The target is a SpoIIAA-like protein from Aquimarina. The site considered here is a patch of helices and adjoining loops, with both hydrophobic and charged side chains.

Target sequence: MITSYILDFGLIEIYEDYIKVTINEGVTVSPEHNDVLLEMVEKHYKNKAFLYLTHRINSYAVNPTIYLETAKIENLIGFAVVSDNPIQEKQTKLEKAFFSKELKRFDDIESALQWKTELLEKYHGTFY

The starting design, a 66-residue minibinder: SMEEMHRELIKEYERLIERLKRKGDLELAKTLERVLKALKENPEEVLLFKEYYKQILEYIARKAAQ

All structures and binding changes described here come from computation, and none is measured experimentally. Each step makes substitutions in the parent, the best binder so far. The first parent is the starting design, which cannot be placed reliably on the target.

What happens on changing binder alanine 38 to glutamine and tyrosine 53 to phenylalanine?

Predicted affinity stays about the same, and the parent is kept. These substitutions, in helices 2 and 3, leave the binder's placement uncertain, so there are no contacts to compare.

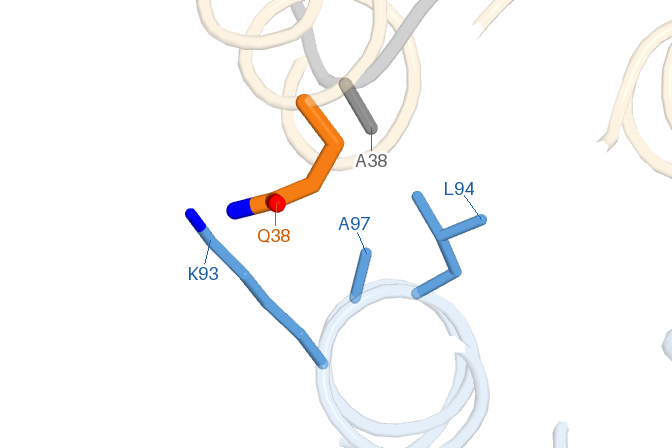
Alanine 38 to glutamine near target Lys93, Leu94 and Ala97, with the old side chain gray, the new one orange and target residues blue. Dashes in these pictures mark polar contacts in a single prediction; only those that persist from model to model count as bonds in the text.

What about valine 35 to asparagine with phenylalanine 49 to serine?

The calculation disfavors the pair, which is dropped. Hydrophobic side chains in helices 2 and 3 become polar, but neither design has a dependable pose to explain the result.

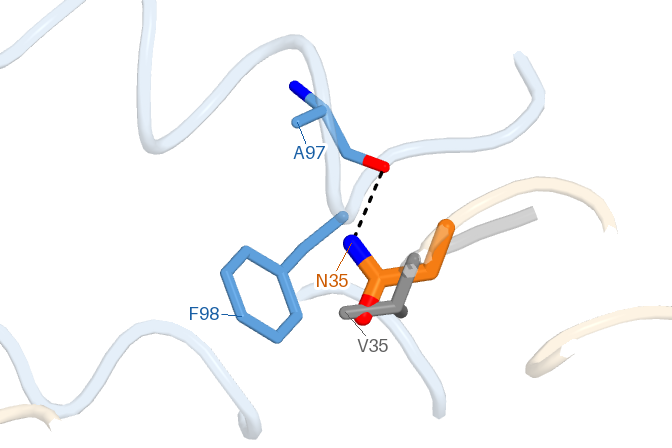
Valine 35 to asparagine near target Ala97 and Phe98, with the old binder laid onto the new pose.

How do leucine 47 to phenylalanine and tyrosine 52 to tryptophan fare?

These helix 3 substitutions are predicted to improve binding, and both are carried forward. A defined pose emerges, with binder Trp52 against target Val62, Pro64, Tyr67, Gln91, Leu94, Glu95 and Phe98. Its broad ring plausibly anchors the binder in this largely hydrophobic patch. Binder Phe47 makes no consistent contact, although this step cannot separate their contributions.

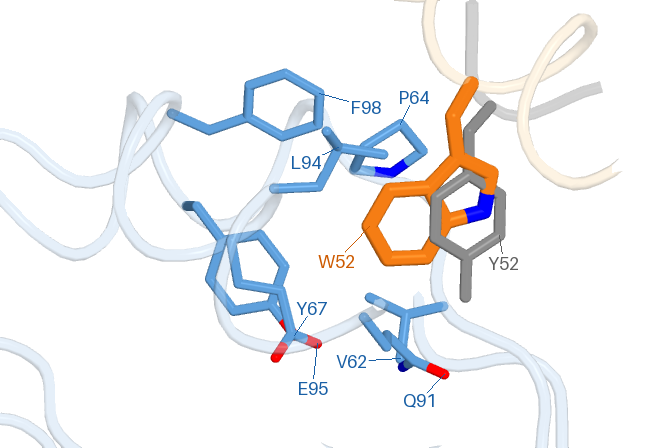
Tyrosine 52 to tryptophan among target residues including Pro64, Tyr67, Leu94 and Phe98.

What does glutamate 51 to arginine do?

Predicted affinity rises sharply, and this design becomes the parent. Neither side chain at this helix 3 position steadily touches the target, so the effect may be indirect, perhaps through altered charge balance.

Elsewhere, binder Glu44 and Glu45 gain salt bridges to target Lys90. Binder Arg34 settles against target Ala97, giving up contact with target Ser100 and a hydrogen bond to the backbone of target Phe98. Binder Asn42 loses its hydrogen bond to target Lys93.

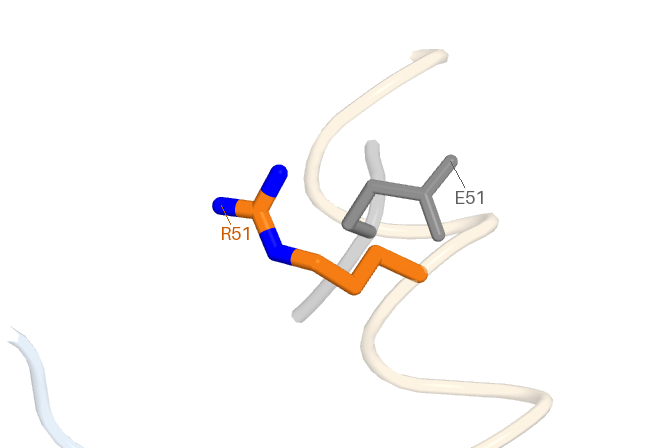
Glutamate 51 to arginine, with no target residue close enough to draw.

What follows from glutamate 45 to aspartate with phenylalanine 49 to tyrosine?

The modelled interaction gets much weaker, and the parent stands. In the binder's loop, the shorter Asp45 keeps the salt bridge to target Lys90 but no longer lies against it. Either ring at position 49 only grazes target Leu94. Binder Arg34 loses its packing with target Ala97, while binder Arg62 gains contact with target Pro31. Glutamate's reach may matter, but neither substitution is tested alone.

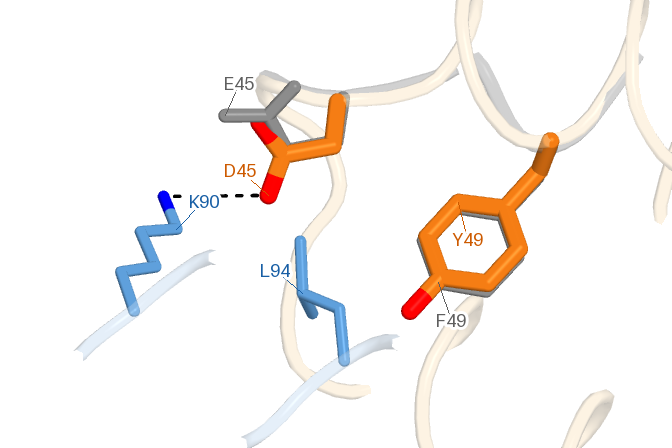
Glutamate 45 to aspartate and phenylalanine 49 to tyrosine, with target Lys90 and Leu94.

And glutamate 44 to arginine, in the same loop?

Predicted binding is essentially unchanged, so the parent remains. The salt bridge to target Lys90 disappears and the arginine finds no steady partner, suggesting that this bridge is dispensable.

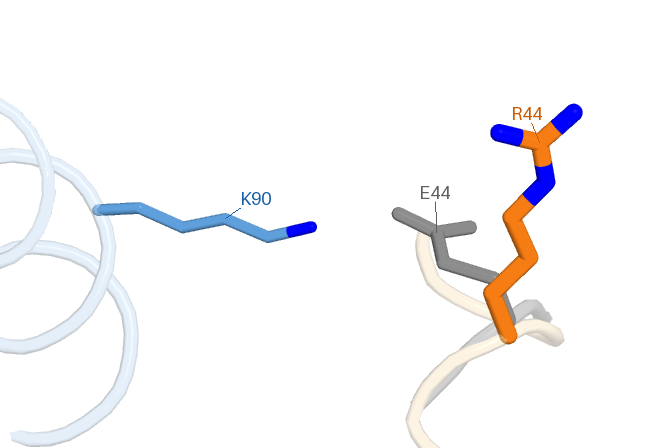
Glutamate 44 to arginine beside target Lys90.

What comes of leucine 28 to valine with isoleucine 56 to histidine?

The pair is predicted to impair binding severely and is discarded. Binder position 28, in helix 2, loses a glancing contact with target Leu68. In helix 3, His56 still meets target Phe98 and adds target Thr65, while binder Trp52 loses contact with target Glu95. A polar ring may suit this spot poorly, though the other substitution could contribute.

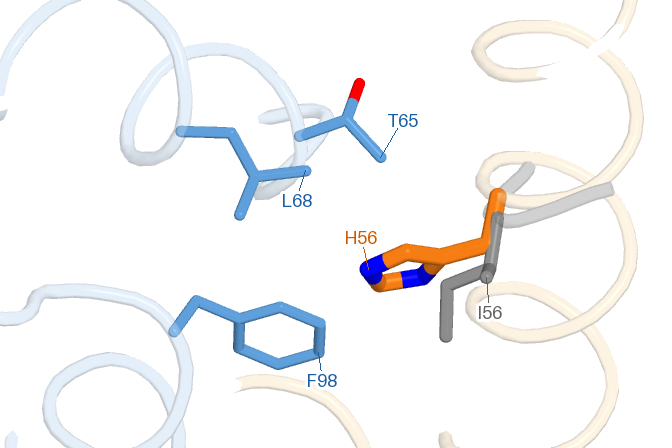
Isoleucine 56 to histidine with target Thr65, Leu68 and Phe98.

How does the binder respond to arginine 34 to phenylalanine and tyrosine 59 to valine?

Predicted affinity falls steeply, and neither is kept. In helix 2, binder Phe34 still touches target Ala97 but cannot make arginine's hydrogen bond to its backbone. In helix 3, binder Tyr59 lies across target Thr65, Leu68 and Glu69 and hydrogen-bonds to Glu69, whereas valine reaches only Thr65. Binder Lys63 also loses its salt bridge to target Glu69. Losses at either position could account for the fall.

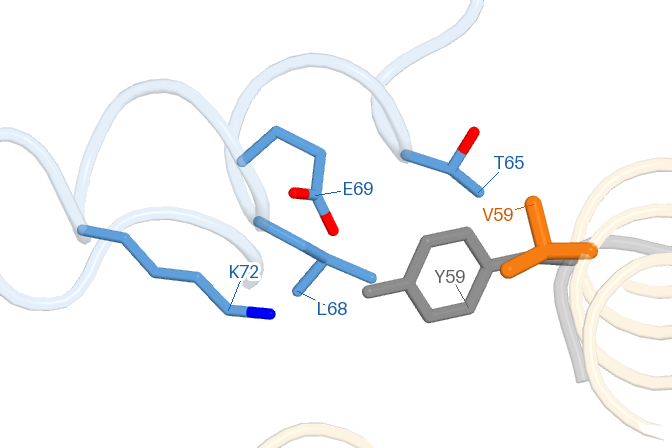
Tyrosine 59 to valine with target Thr65, Leu68, Glu69 and Lys72.

What if the substitutions are glutamate 44 to glycine and tyrosine 59 to tryptophan?

The calculation shows no real preference, and the parent stays. Binder Trp59 preserves tyrosine's contacts with target Thr65, Leu68 and Glu69, including the hydrogen bond, as suits another large ring bearing a donor. Position 44 again gives up its bridge to target Lys90 at no apparent cost.

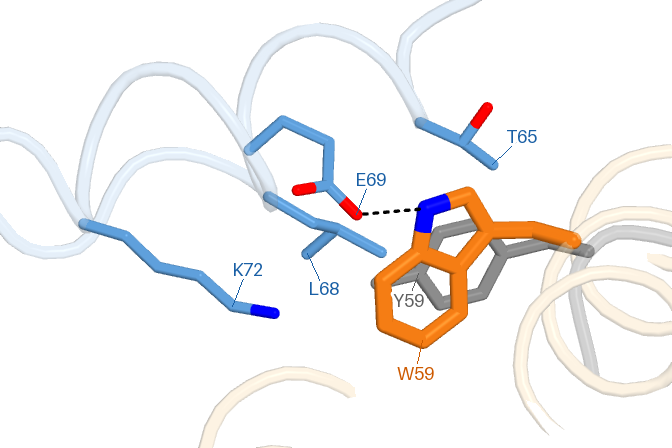
Tyrosine 59 to tryptophan with target Thr65, Leu68, Glu69 and Lys72.

What results from isoleucine 56 to glutamine with tyrosine 59 to methionine?

This step is strongly disfavored by the calculation and is set aside. The binder no longer has a reliable pose. Placing a polar amide by target Phe98 and removing the ring that hydrogen-bonds to target Glu69 are both plausible causes.

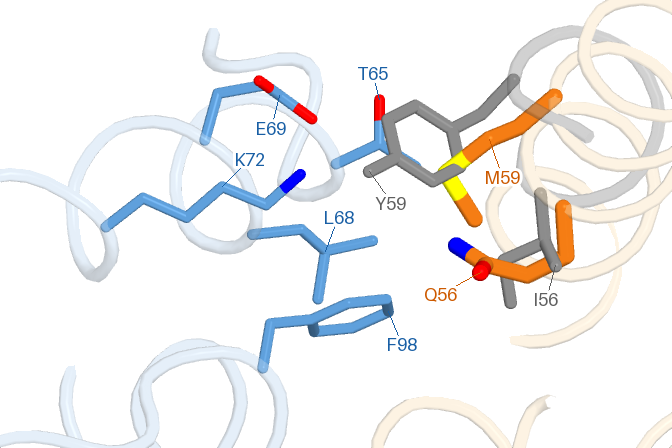
Isoleucine 56 to glutamine and tyrosine 59 to methionine, laid onto the parent's pose, with target Thr65, Leu68, Glu69, Lys72 and Phe98.

How about valine 35 to phenylalanine with tyrosine 59 to asparagine?

Together they are predicted to diminish binding greatly, so the parent is retained. The binder's placement becomes uncertain. Phenylalanine may crowd the spot where valine meets target Ala97 and Phe98, and asparagine is probably too short to replace tyrosine's contacts.

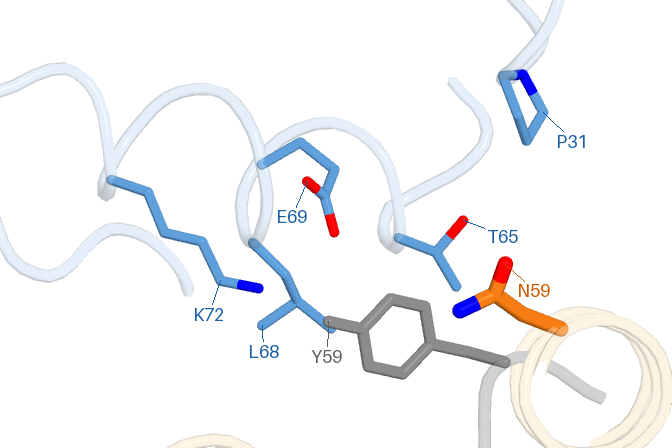
Tyrosine 59 to asparagine with target Pro31, Thr65, Leu68, Glu69 and Lys72.

What does valine 35 to arginine do alone?

The modelled interaction becomes far weaker, and valine stays. Its fit against target Ala97 and Phe98 gives way to an unresolved pose, suggesting that this nonpolar spot cannot accommodate a long, charged side chain.

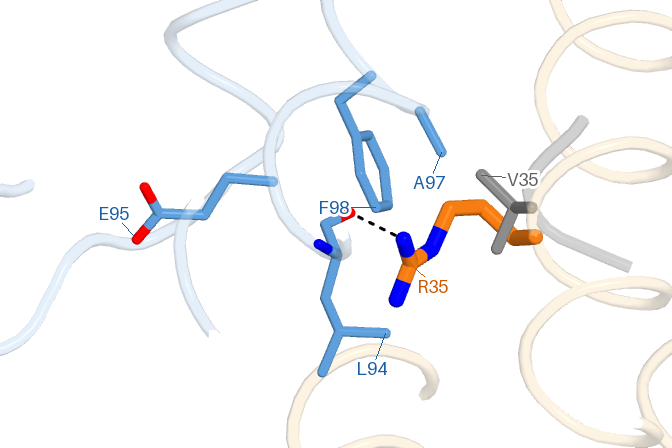
Valine 35 to arginine with target Leu94, Glu95, Ala97 and Phe98.

What is the effect of aspartate 25 to glutamate with leucine 26 to isoleucine?

Predicted affinity holds roughly level, and the parent is unchanged. Both substitutions are conservative and sit where a loop enters helix 2, without lasting target contact before or after.

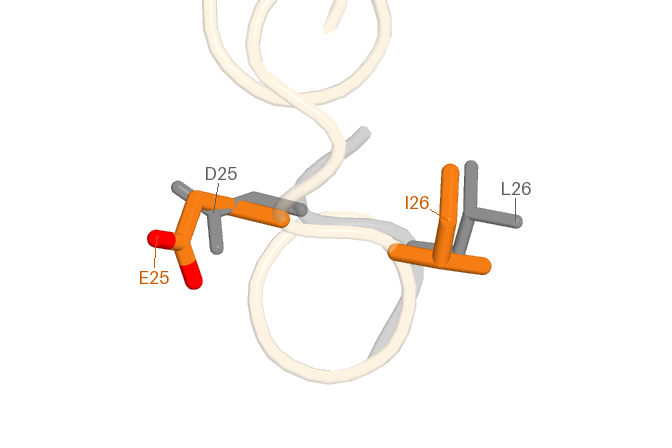
Aspartate 25 to glutamate and leucine 26 to isoleucine, with no target residue close enough to draw.

And isoleucine 10 to valine with leucine 32 to valine?

The modelled interaction is about as strong as before, and neither is adopted. These positions in helices 1 and 2 do not engage the target in either design. New contacts of binder Asn42 with target Leu94 and binder Arg62 with target Pro31 bring no evident benefit.

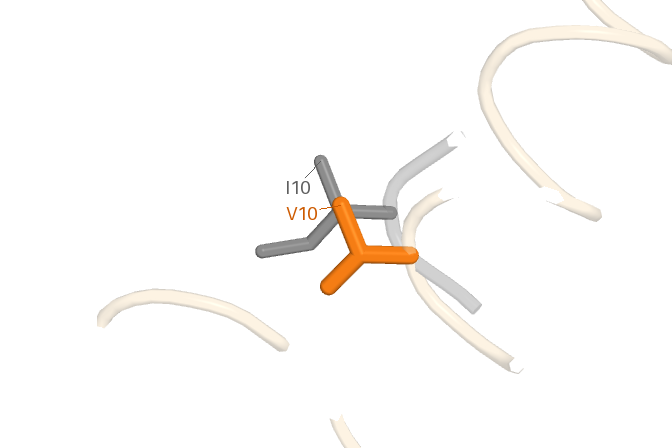
Isoleucine 10 to valine, with no target residue close enough to draw.

How does isoleucine 56 to valine fare?

Predicted affinity falls sharply, so isoleucine is kept. Removing a single carbon from the side chain that meets target Phe98 leaves no trustworthy pose. Hydrophobic character alone seems insufficient here without the reach to match.

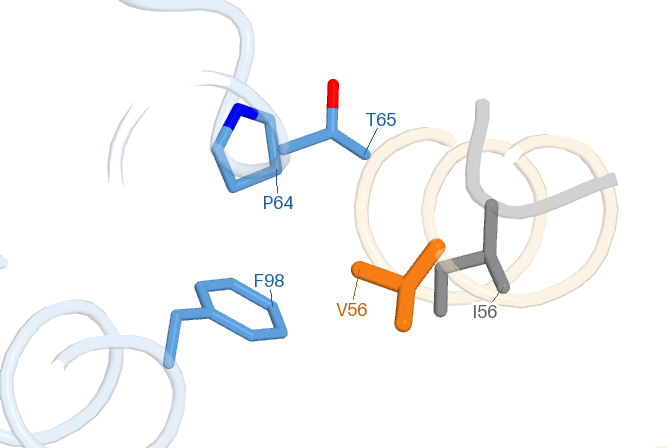
Isoleucine 56 to valine with target Pro64, Thr65 and Phe98.

What happens with valine 35 to isoleucine and glutamate 45 to glutamine?

The pair is predicted to impair binding and is not carried forward. Binder Ile35 keeps contact with target Phe98 but loses target Ala97. The uncharged binder Gln45 forfeits the salt bridge and only brushes target Lys90. Either loss could be responsible.

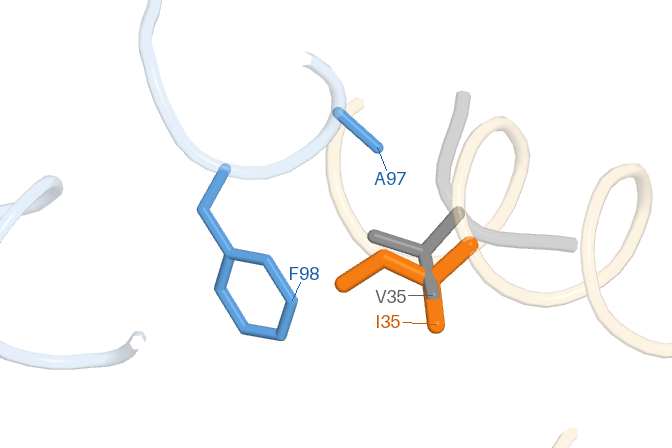
Valine 35 to isoleucine with target Ala97 and Phe98.

Which design is best overall?

It combines leucine 47 to phenylalanine, glutamate 51 to arginine and tyrosine 52 to tryptophan. The calculation strongly favors it over the start and models its interface with confidence.

Its sequence: SMEEMHRELIKEYERLIERLKRKGDLELAKTLERVLKALKENPEEVFLFKRWYKQILEYIARKAAQ

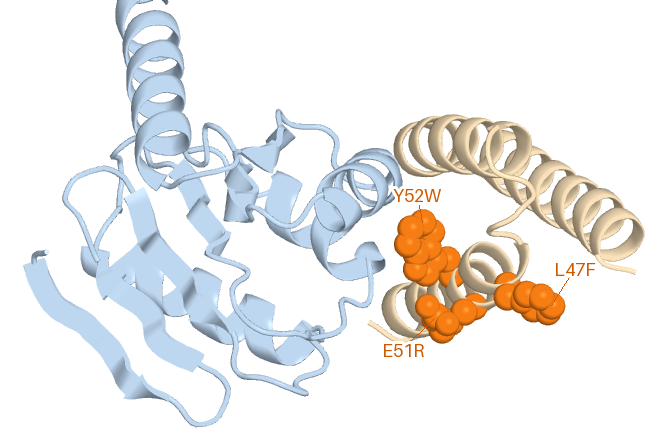
The whole final complex, with the target pale blue, the binder pale orange and side chains that differ from the start as orange spheres.

What does this target want from a binder?

The predictions favor a hydrophobic center around target Phe98, formed by binder Thr31, Val35, Trp52 and Ile56. They point to a broad aromatic ring at 52, a compact nonpolar side chain at 35 and isoleucine's full length at 56. Binder position 59 appears to need a large ring that can donate a hydrogen bond to target Glu69, either tyrosine or tryptophan.

Around this center, the favored design pairs binder Arg34 with the backbone of target Ala97, binder Glu45 with target Lys90, binder Gln55 with target Asn63 and binder Lys63 with target Glu69, though none is tested in isolation. Arginine is strongly favored over glutamate at binder position 51 despite lacking steady contact, while position 44 tolerates losing its salt bridge.

The clearest things to avoid, according to the predictions, are arginine at 35 and valine at 56. Paired substitutions also caution against polar residues at 56, nonaromatic ones at 59, extra bulk at 35, and shortening or neutralizing Glu45.